# Designing a minibinder against a fungal ubiquitin-like domain

The target is a ubiquitin-like domain-containing protein from sordariomyceta, possibly a single domain of it: MLIKVRTLTGKEIELDVEADNKIERVKEKVEEKEGIPPVQQRLIYGGKQMADDKLVQDYDLEPGATLHLVLALRGGI

The starting design is an 84-residue helical minibinder: SSPSEERELQEVLKVFAREEIEKFRDYVERRIREVKASGGSEADLRKIADKLAEQAEDNFLGDEALFNRFKNILLENLRERLAQ

The two are predicted to dock like this:
Amino acid sequence: MLIKVRTLTGKEIELDVEADNKIERVKEKVEEKEGIPPVQQRLIYGGKQMADDKLVQDYDLEPGATLHLVLALRGGI
Amino acid sequence: SSPSEERELQEVLKVFAREEIEKFRDYVERRIREVKASGGSEADLRKIADKLAEQAEDNFLGDEALFNRFKNILLENLRERLAQ
């Protein structure tokens, strides 16, 4: 199933995912294309953050669905 | 962008802002207590929002309008905490 991952600035990548993939695996596929470690990724769909241990099918994604990627980089305050 | 894409972007920014505040919860709680104790102003809250937004700046890649939009959502969340 083809889905899109979009950043806040509008950069999009396409991923081929399976219904039984964990969200952690989806983040690994993002890393393969963008070089961003999964630990720094937050995927947002339907107004909430996707949990790493959930499956693609748990979010009822349709082909062409857009996931939103934000980076959760370590910050110093 | 379409109205549905704009609503979706707004929702993503709201989720991100809440997560940013939670990530830096100890800082936010301390600063809000200080602002309450001083009879604090909008300027004090804006300084907090600026500091939080700075930690997420790489997500915005120099898009000032989008970055300012995120700051405003942070500021709204901080106003709510101040009022509690």

The site spans a hydrophobic patch and a tail. The target's Ile44 and Val70 lie in strands and form the patch with the loop residue Leu8, bordered by Arg42, Gly47, Gln49 and His68. The binder's first helix lies across this surface, presenting Val12, Leu13, Val15 and Phe16. The far end of that helix joins the second helix in meeting the target's C-terminal tail, from Leu71 to Ile77.

All structures and outcomes here come from computation, and none from experiment. Every substitution is in the binder, and each variant is built on and compared with the best design so far.

1. What does p.Glu5Tyr/p.Glu11His/p.Val15Tyr do in the first helix? It is predicted to weaken binding greatly. In the starting design, Glu5 has no stable partner, Glu11 rests against the target's Gly47, and Val15 meets its Ile44 and Gly47. The variant cannot be placed reliably on the target. Tyrosine may be too large for the space at position 15, but any of the three substitutions could be responsible.

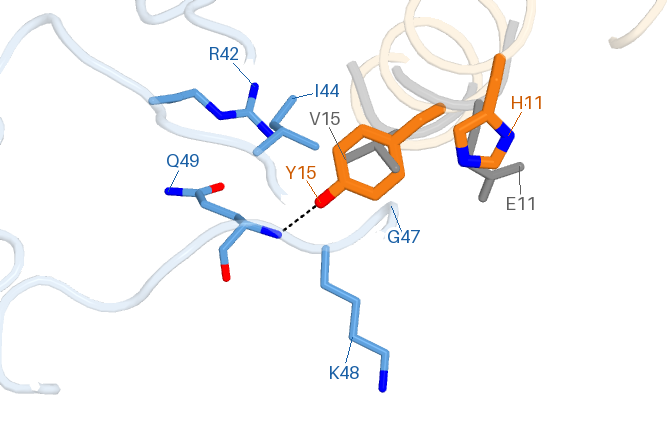
The site of p.Val15Tyr/p.Glu11His near the target's Ile44 and Gly47, with old side chains in gray, new ones in orange and target residues in blue. The close-ups each come from a single predicted structure, whose polar contacts are dashed; a bond that most other predictions lack is treated as absent in the text.

2. How does p.Glu8Tyr/p.Phe24Leu/p.Asp58Phe fare? This set is computed to be highly unfavorable, and its binding arrangement is uncertain. It alters both ends of the interface. The binder's Glu8 normally hydrogen-bonds to the target's His68, while Phe24 in the first helix and Asp58 in the second lie against the tail's Ile77 and Leu73, respectively. Their effects cannot be separated here.

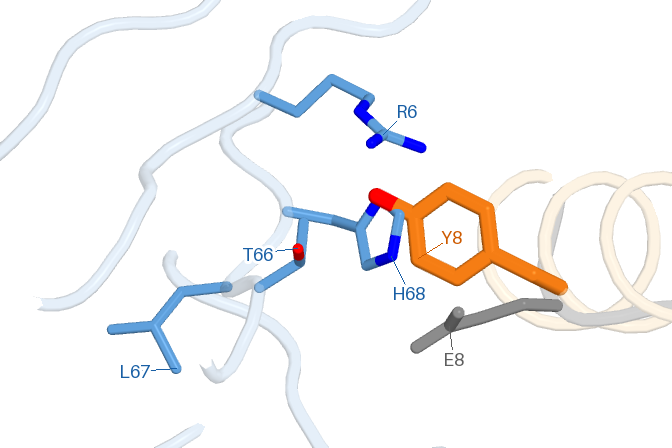
The substitution p.Glu8Tyr, overlaid on the earlier design's pose, beside the target's Arg6, Thr66 and His68.

3. What happens with p.Glu8Ser alone? It is expected to hurt badly, leaving no dependable model of the complex. Glutamate both leans on the target's His68 and hydrogen-bonds to it. Serine is shorter and uncharged, so it probably cannot do the same job. With nothing else changed, the result shows how sensitive this first-helix position is.

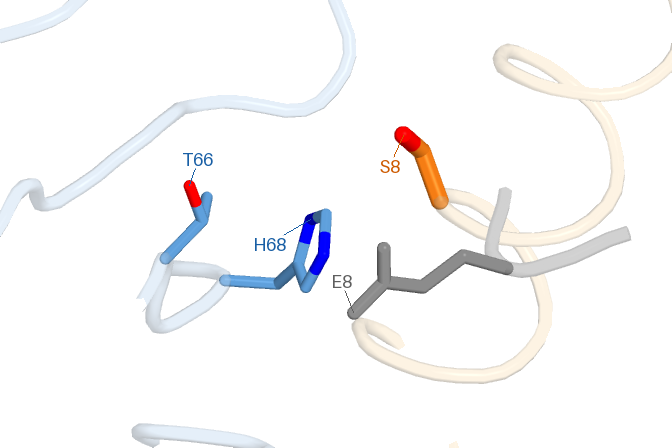
The substitution p.Glu8Ser, overlaid on the earlier pose, with the target's Thr66 and His68.

4. What is the effect of p.Lys23Trp/p.Gln55Leu? Predicted binding falls sharply, and the variant has no clear placement. The binder's Lys23 and Gln55, in the first and second helices, hydrogen-bond to the target's backbone at Leu73 and Gly76, respectively. An extended tail exposes polar backbone groups, so exchanging their partners for hydrophobic side chains may leave them unsatisfied.

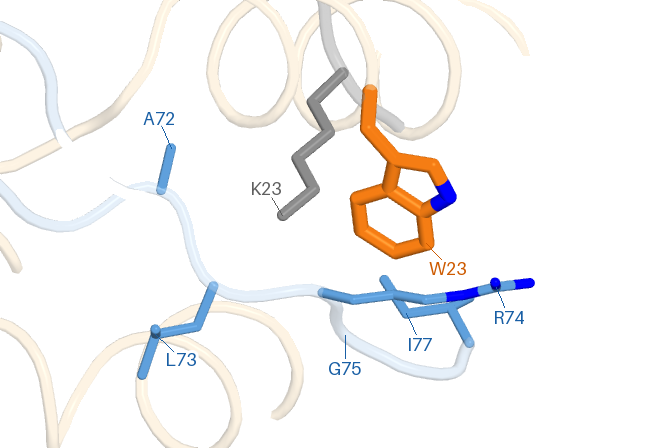
The substitution p.Lys23Trp, overlaid on the earlier pose, by the target's Leu73, Arg74 and Ile77.

5. Where does p.Glu8Val/p.Leu9Arg/p.Lys51Ala lead? The combination is computed to be unfavorable. Val8 still sits against the target's His68, but its side chain cannot form a hydrogen bond. Arg9 only grazes the target's Leu8, as leucine does, and Ala51 in the second helix gives up most of lysine's contact with the tail's Ile77. The missing hydrogen bond is a plausible cause, in keeping with variant 3.

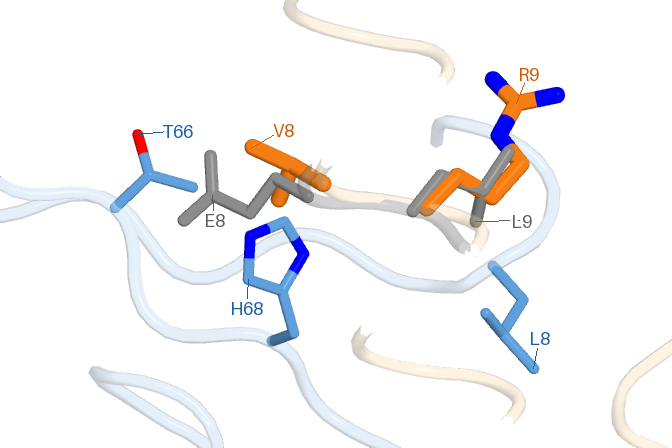
The pair p.Glu8Val/p.Leu9Arg with the target's Leu8, Thr66 and His68.

6. How does the design respond to p.Val12Glu/p.Leu52Lys? These substitutions are predicted to weaken binding severely, and no trustworthy complex emerges. The binder's Val12 nestles against the target's Ile44 and His68, whereas Leu52 hardly reaches the tail's Ile77. Burying a charge against a hydrophobic patch is costly, which makes position 12 the likelier culprit, although it is not tested alone.

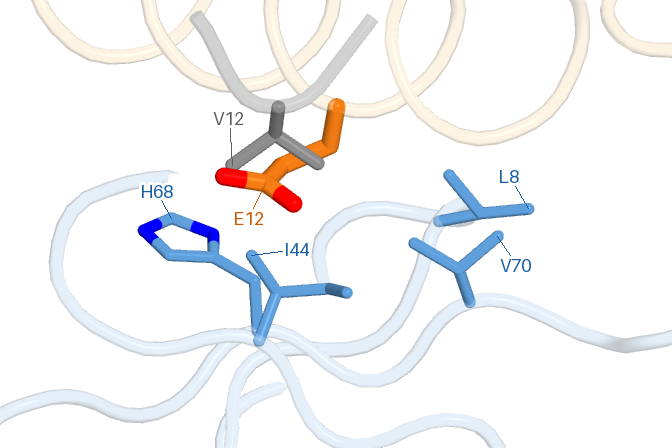
The substitution p.Val12Glu among the target's Leu8, Ile44, His68 and Val70.

7. What comes of p.Val15Ile? It is computed to be roughly neutral, so the starting design remains the best so far. Isoleucine meets the same target residues as valine, Ile44 and Gly47, and elsewhere the binder's Asn59 picks up the target's Leu8. There seems to be room for one more carbon at position 15, but no reward for it.

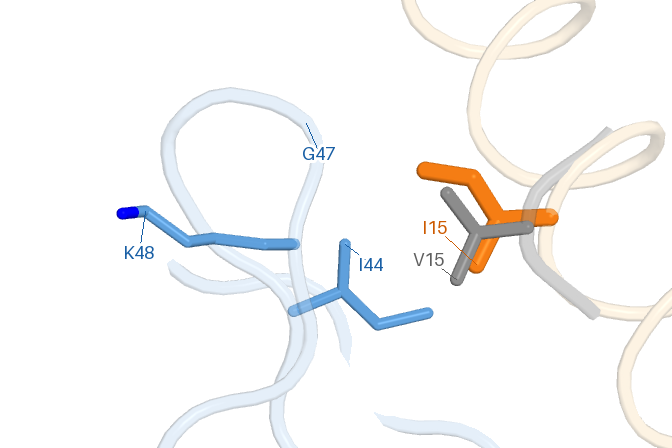
The substitution p.Val15Ile next to the target's Ile44, Gly47 and Lys48.

8. What does p.Leu52Phe do in the second helix? It is predicted to strengthen binding and is carried forward. Where leucine only brushes the target's Ile77, the larger ring reaches both Leu73 and Ile77, probably covering these hydrophobic side chains better. Neighboring contacts shift too. The binder's Glu20 and Phe24 now meet the target's Leu73, and Gln55 forms a backbone-to-backbone hydrogen bond with its Arg74, while Lys23 loses its hydrogen bond to the tail.

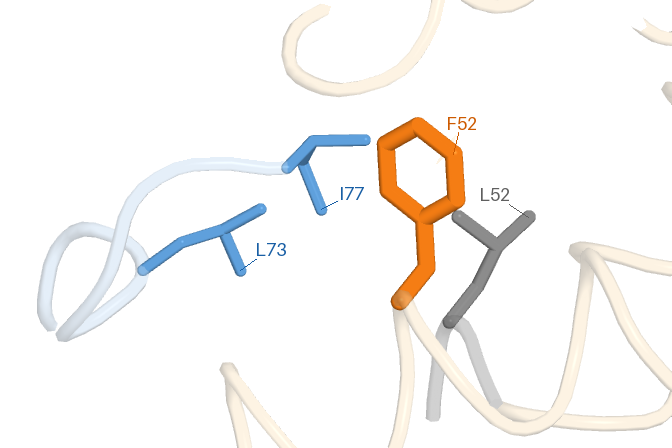
The substitution p.Leu52Phe with the target's Leu73 and Ile77.

9. How does p.Glu19Met/p.Lys23Tyr fare in the first helix? The pair is expected to help and becomes the best design so far. Glu19 starts out in a salt bridge with the target's Arg42, but by now only skims its Gln49. Flexible, nonpolar methionine settles against the target's Arg42, Ile44 and Gln49. Tyr23 finds no stable partner, but it removes a positive charge near that arginine. Either change could outweigh the links that the binder's Gln55 and Glu57 lose with the tail's Arg74.

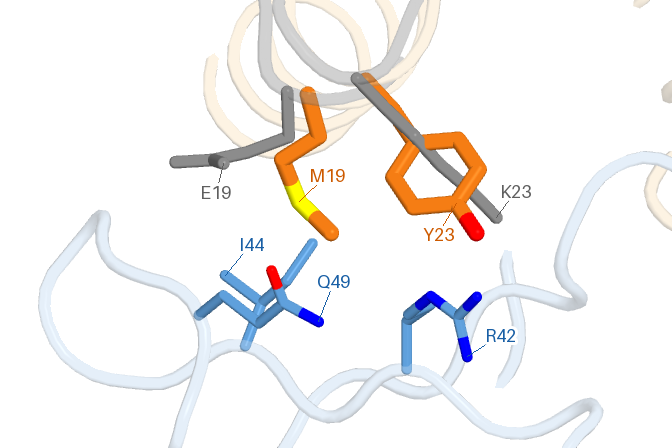
The pair p.Glu19Met/p.Lys23Tyr with the target's Arg42, Ile44 and Gln49.

10. What follows from p.Met19Ser/p.Lys51Val? Binding is predicted to weaken. Ser19 loses the target's Ile44 and scarcely reaches its Arg42 and Gln49, while Val51 keeps lysine's contact with the tail's Ile77. The short side chain at position 19 is therefore the likelier cause. New contacts from the binder's Glu11 and Val12 to the target's Gly47 and Ile44 apparently do not compensate.

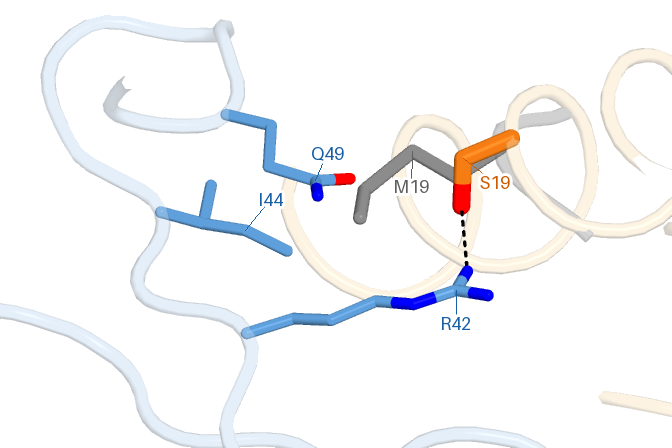
The substitution p.Met19Ser facing the target's Arg42, Ile44 and Gln49.

11. What about p.Glu20Asp/p.Phe52Val/p.Phe60Leu? This variant is computed to be very unfavorable. Asp20 stays against the target's Leu73, but in the second helix Val52 loses the tail's Ile77, and Leu60 makes only glancing contact with the target's Leu8 and Thr9. Shrinking two aromatic side chains probably loosens the fit at the tail and the patch together.

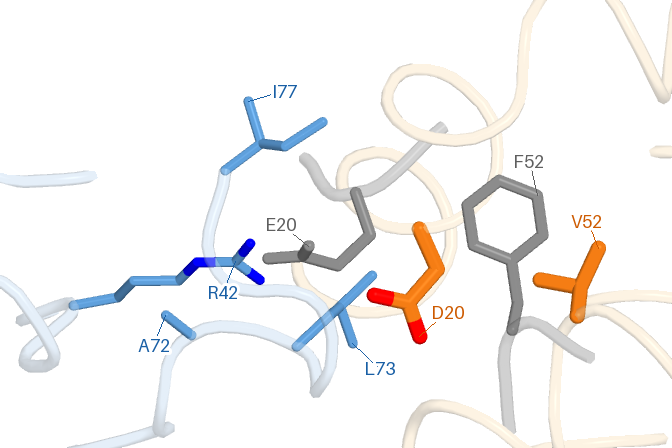
The pair p.Glu20Asp/p.Phe52Val near the target's Arg42, Leu73 and Ile77.

12. What is the effect of p.Asp44Glu? Predicted binding stays about the same, and the substitution is not kept. Neither side chain at this second-helix position makes lasting contact with the target, and the charge is unchanged, so the interface presumably feels little difference.

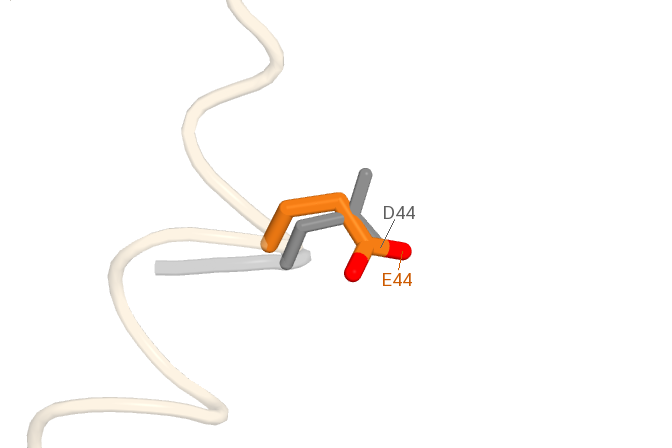
The substitution p.Asp44Glu, with no target residue close enough to draw.

13. How does p.Val15Ile/p.Glu20Gln turn out? It is expected to hurt. Ile15 still meets the target's Ile44 and Gly47, and Gln20 still meets its Leu73, so the contacts do not explain the loss. The neutral result for isoleucine in variant 7 casts suspicion on glutamine, although that comparison uses an earlier design.

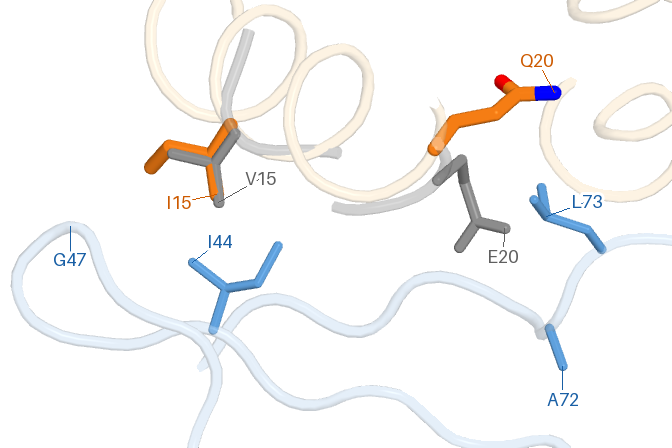
The pair p.Val15Ile/p.Glu20Gln with the target's Ile44, Gly47 and Leu73.

14. Where does p.Lys51Glu/p.Phe52Leu/p.Leu61Gly lead? The set is computed to be favorable and is carried forward, including the return to leucine at position 52. All three positions lose contact: Glu51 and Leu52 only graze the target's Ile77, as Gly61 in the binder's loop does the target's Thr9. Elsewhere, however, the binder's Tyr23 gains the tail's Leu73, Phe24 gains its Gly75, and Gln55 recovers the backbone hydrogen bond with its Arg74. The benefit may come from the tail settling differently, and no single substitution can take the credit.

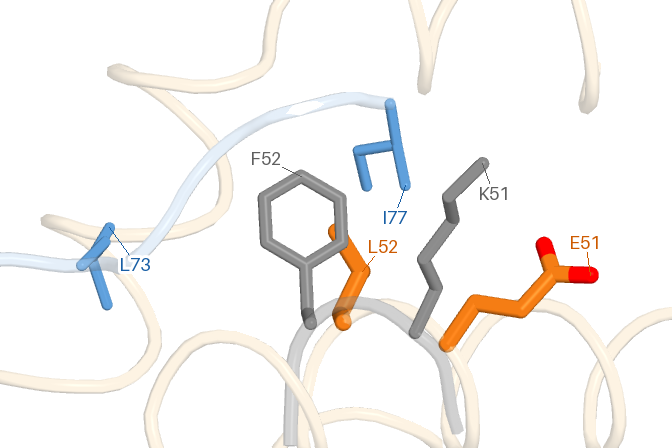
The pair p.Lys51Glu/p.Phe52Leu beside the target's Leu73 and Ile77.

15. What happens with p.Leu9Phe/p.Phe16Tyr/p.Leu66Arg? It is predicted to weaken binding by a wide margin. The new contacts look attractive: Phe9 presses against the target's Leu8, and Tyr16 keeps phenylalanine's partners while hydrogen-bonding to the target's Leu71 backbone. In the third helix, Arg66 trades contact with the target's Leu8 and Thr9 for a hydrogen bond to the Leu8 backbone. Bringing a hydroxyl and a charge into this hydrophobic area may cost more than the bonds return.

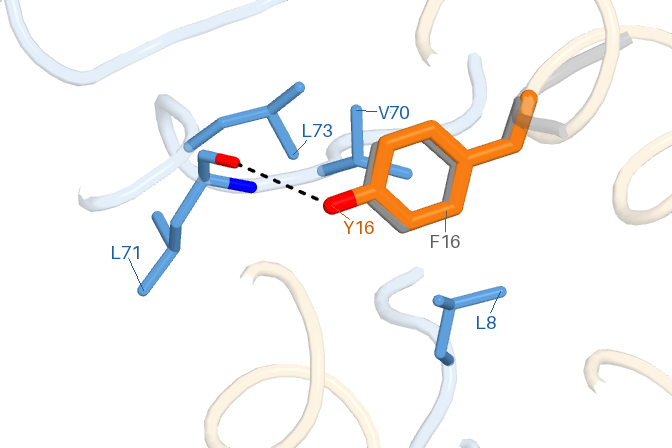
The substitution p.Phe16Tyr among the target's Leu8, Val70, Leu71 and Leu73.

16. How does the design respond to p.Glu8Tyr/p.Glu57Tyr? The pair is expected to hurt a great deal. Tyr8 remains against the target's His68, but its hydrogen bond goes to the target's Thr66 backbone instead. In the second helix, Tyr57 cannot keep glutamate's salt bridge with the tail's Arg74. Both acids face basic parts of the target, so losing either charge could contribute.

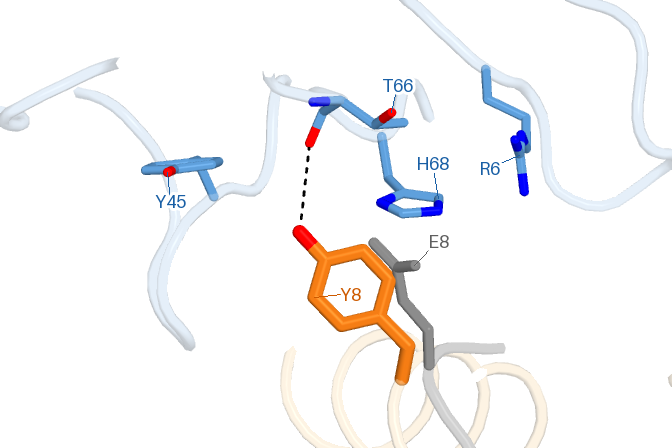
The substitution p.Glu8Tyr with the target's Arg6, Tyr45, Thr66 and His68.

17. What comes of p.Glu20Thr/p.Asp63Glu? Together they are predicted to strengthen binding, and both are kept. Thr20 preserves the contact with the target's Leu73. In the binder's loop, Glu63 reaches the target's Thr9, where the shorter aspartate has no regular partner. The binder's Glu8 also gains a salt bridge with the target's Arg6, and Gln55 lies against the tail's Arg74. The longer reach and these indirect gains could each play a part.

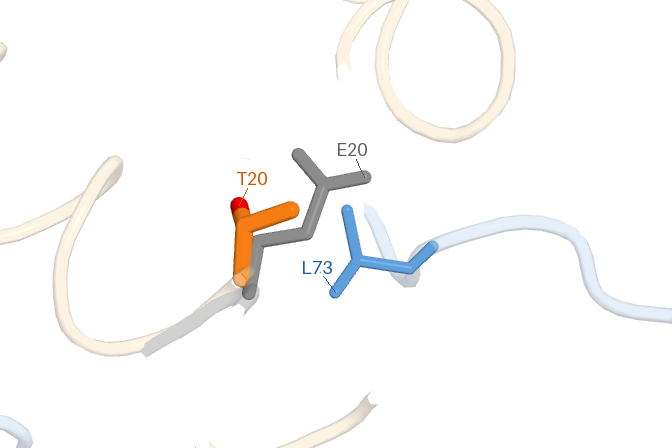
The substitution p.Glu20Thr next to the target's Leu73.

18. What does p.Arg18Gln/p.Met19Phe do in the first helix? It is computed to be unfavorable. Gln18 gives up only a faint contact with the target's Gly47. Phe19 keeps the target's Arg42 and Gln49 and adds its Leu73, but loses Ile44. The rigid ring may be unable to follow methionine's path to the hydrophobic patch.

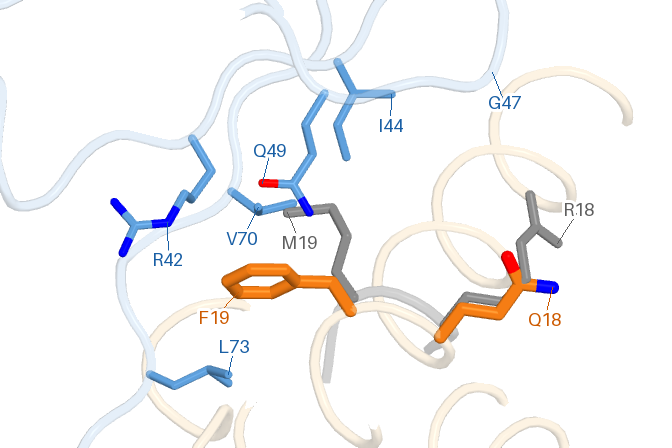
The pair p.Met19Phe/p.Arg18Gln near the target's Arg42, Ile44, Gly47, Gln49 and Leu73.

The best design overall is variant 17, which is predicted to bind far better than the start. It carries p.Glu19Met/p.Glu20Thr/p.Lys23Tyr/p.Lys51Glu/p.Leu61Gly/p.Asp63Glu.

Its sequence is: SSPSEERELQEVLKVFARMTIEYFRDYVERRIREVKASGGSEADLRKIADELAEQAEDNFGGEEALFNRFKNILLENLRERLAQ

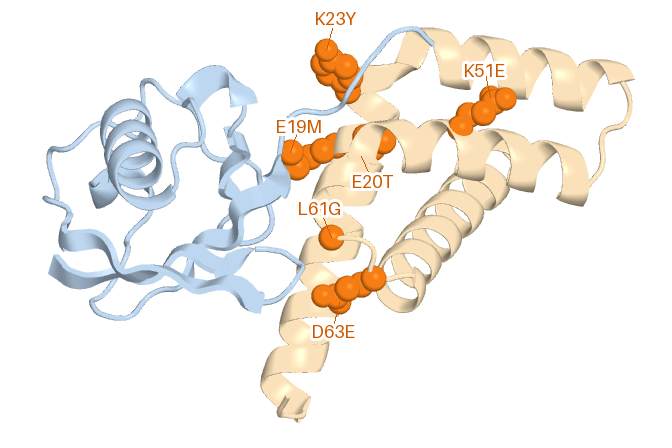
The whole final complex, with the target in pale blue, the binder in pale orange and side chains that differ from the start as orange spheres.

On the target's patch of Leu8, Ile44 and Val70, the predictions favor a nonpolar binder face, supplied by Leu9, Leu13, Val15, Phe16, Phe60 and Leu66, with Val12 alongside. At binder position 19 they favor a long, flexible, hydrophobic side chain. Methionine is the only residue tried there that reaches the target's Ile44, although it is never tested alone.

Around the patch, the predictions favor acids facing the target's basic groups: Glu8 opposite His68 and Arg6, and Glu57 and Asp58 opposite Arg74. The evidence is most direct for Glu8. Along the tail, they favor binder residues Thr20, Tyr23, Phe24 and Tyr27 covering the target's Leu73 and Ile77, while the binder's Gln55 and Asn59 hydrogen-bond to its backbone. Phenylalanine at binder position 52 helps in one setting but is dispensable in another.

The changes to avoid, judging mostly from combined substitutions, are replacing the binder's Glu8, putting charged or polar groups against the hydrophobic patch, shrinking the side chains that cover it, and removing the tail's hydrogen-bond partners. Added contacts alone do not guarantee stronger predicted binding.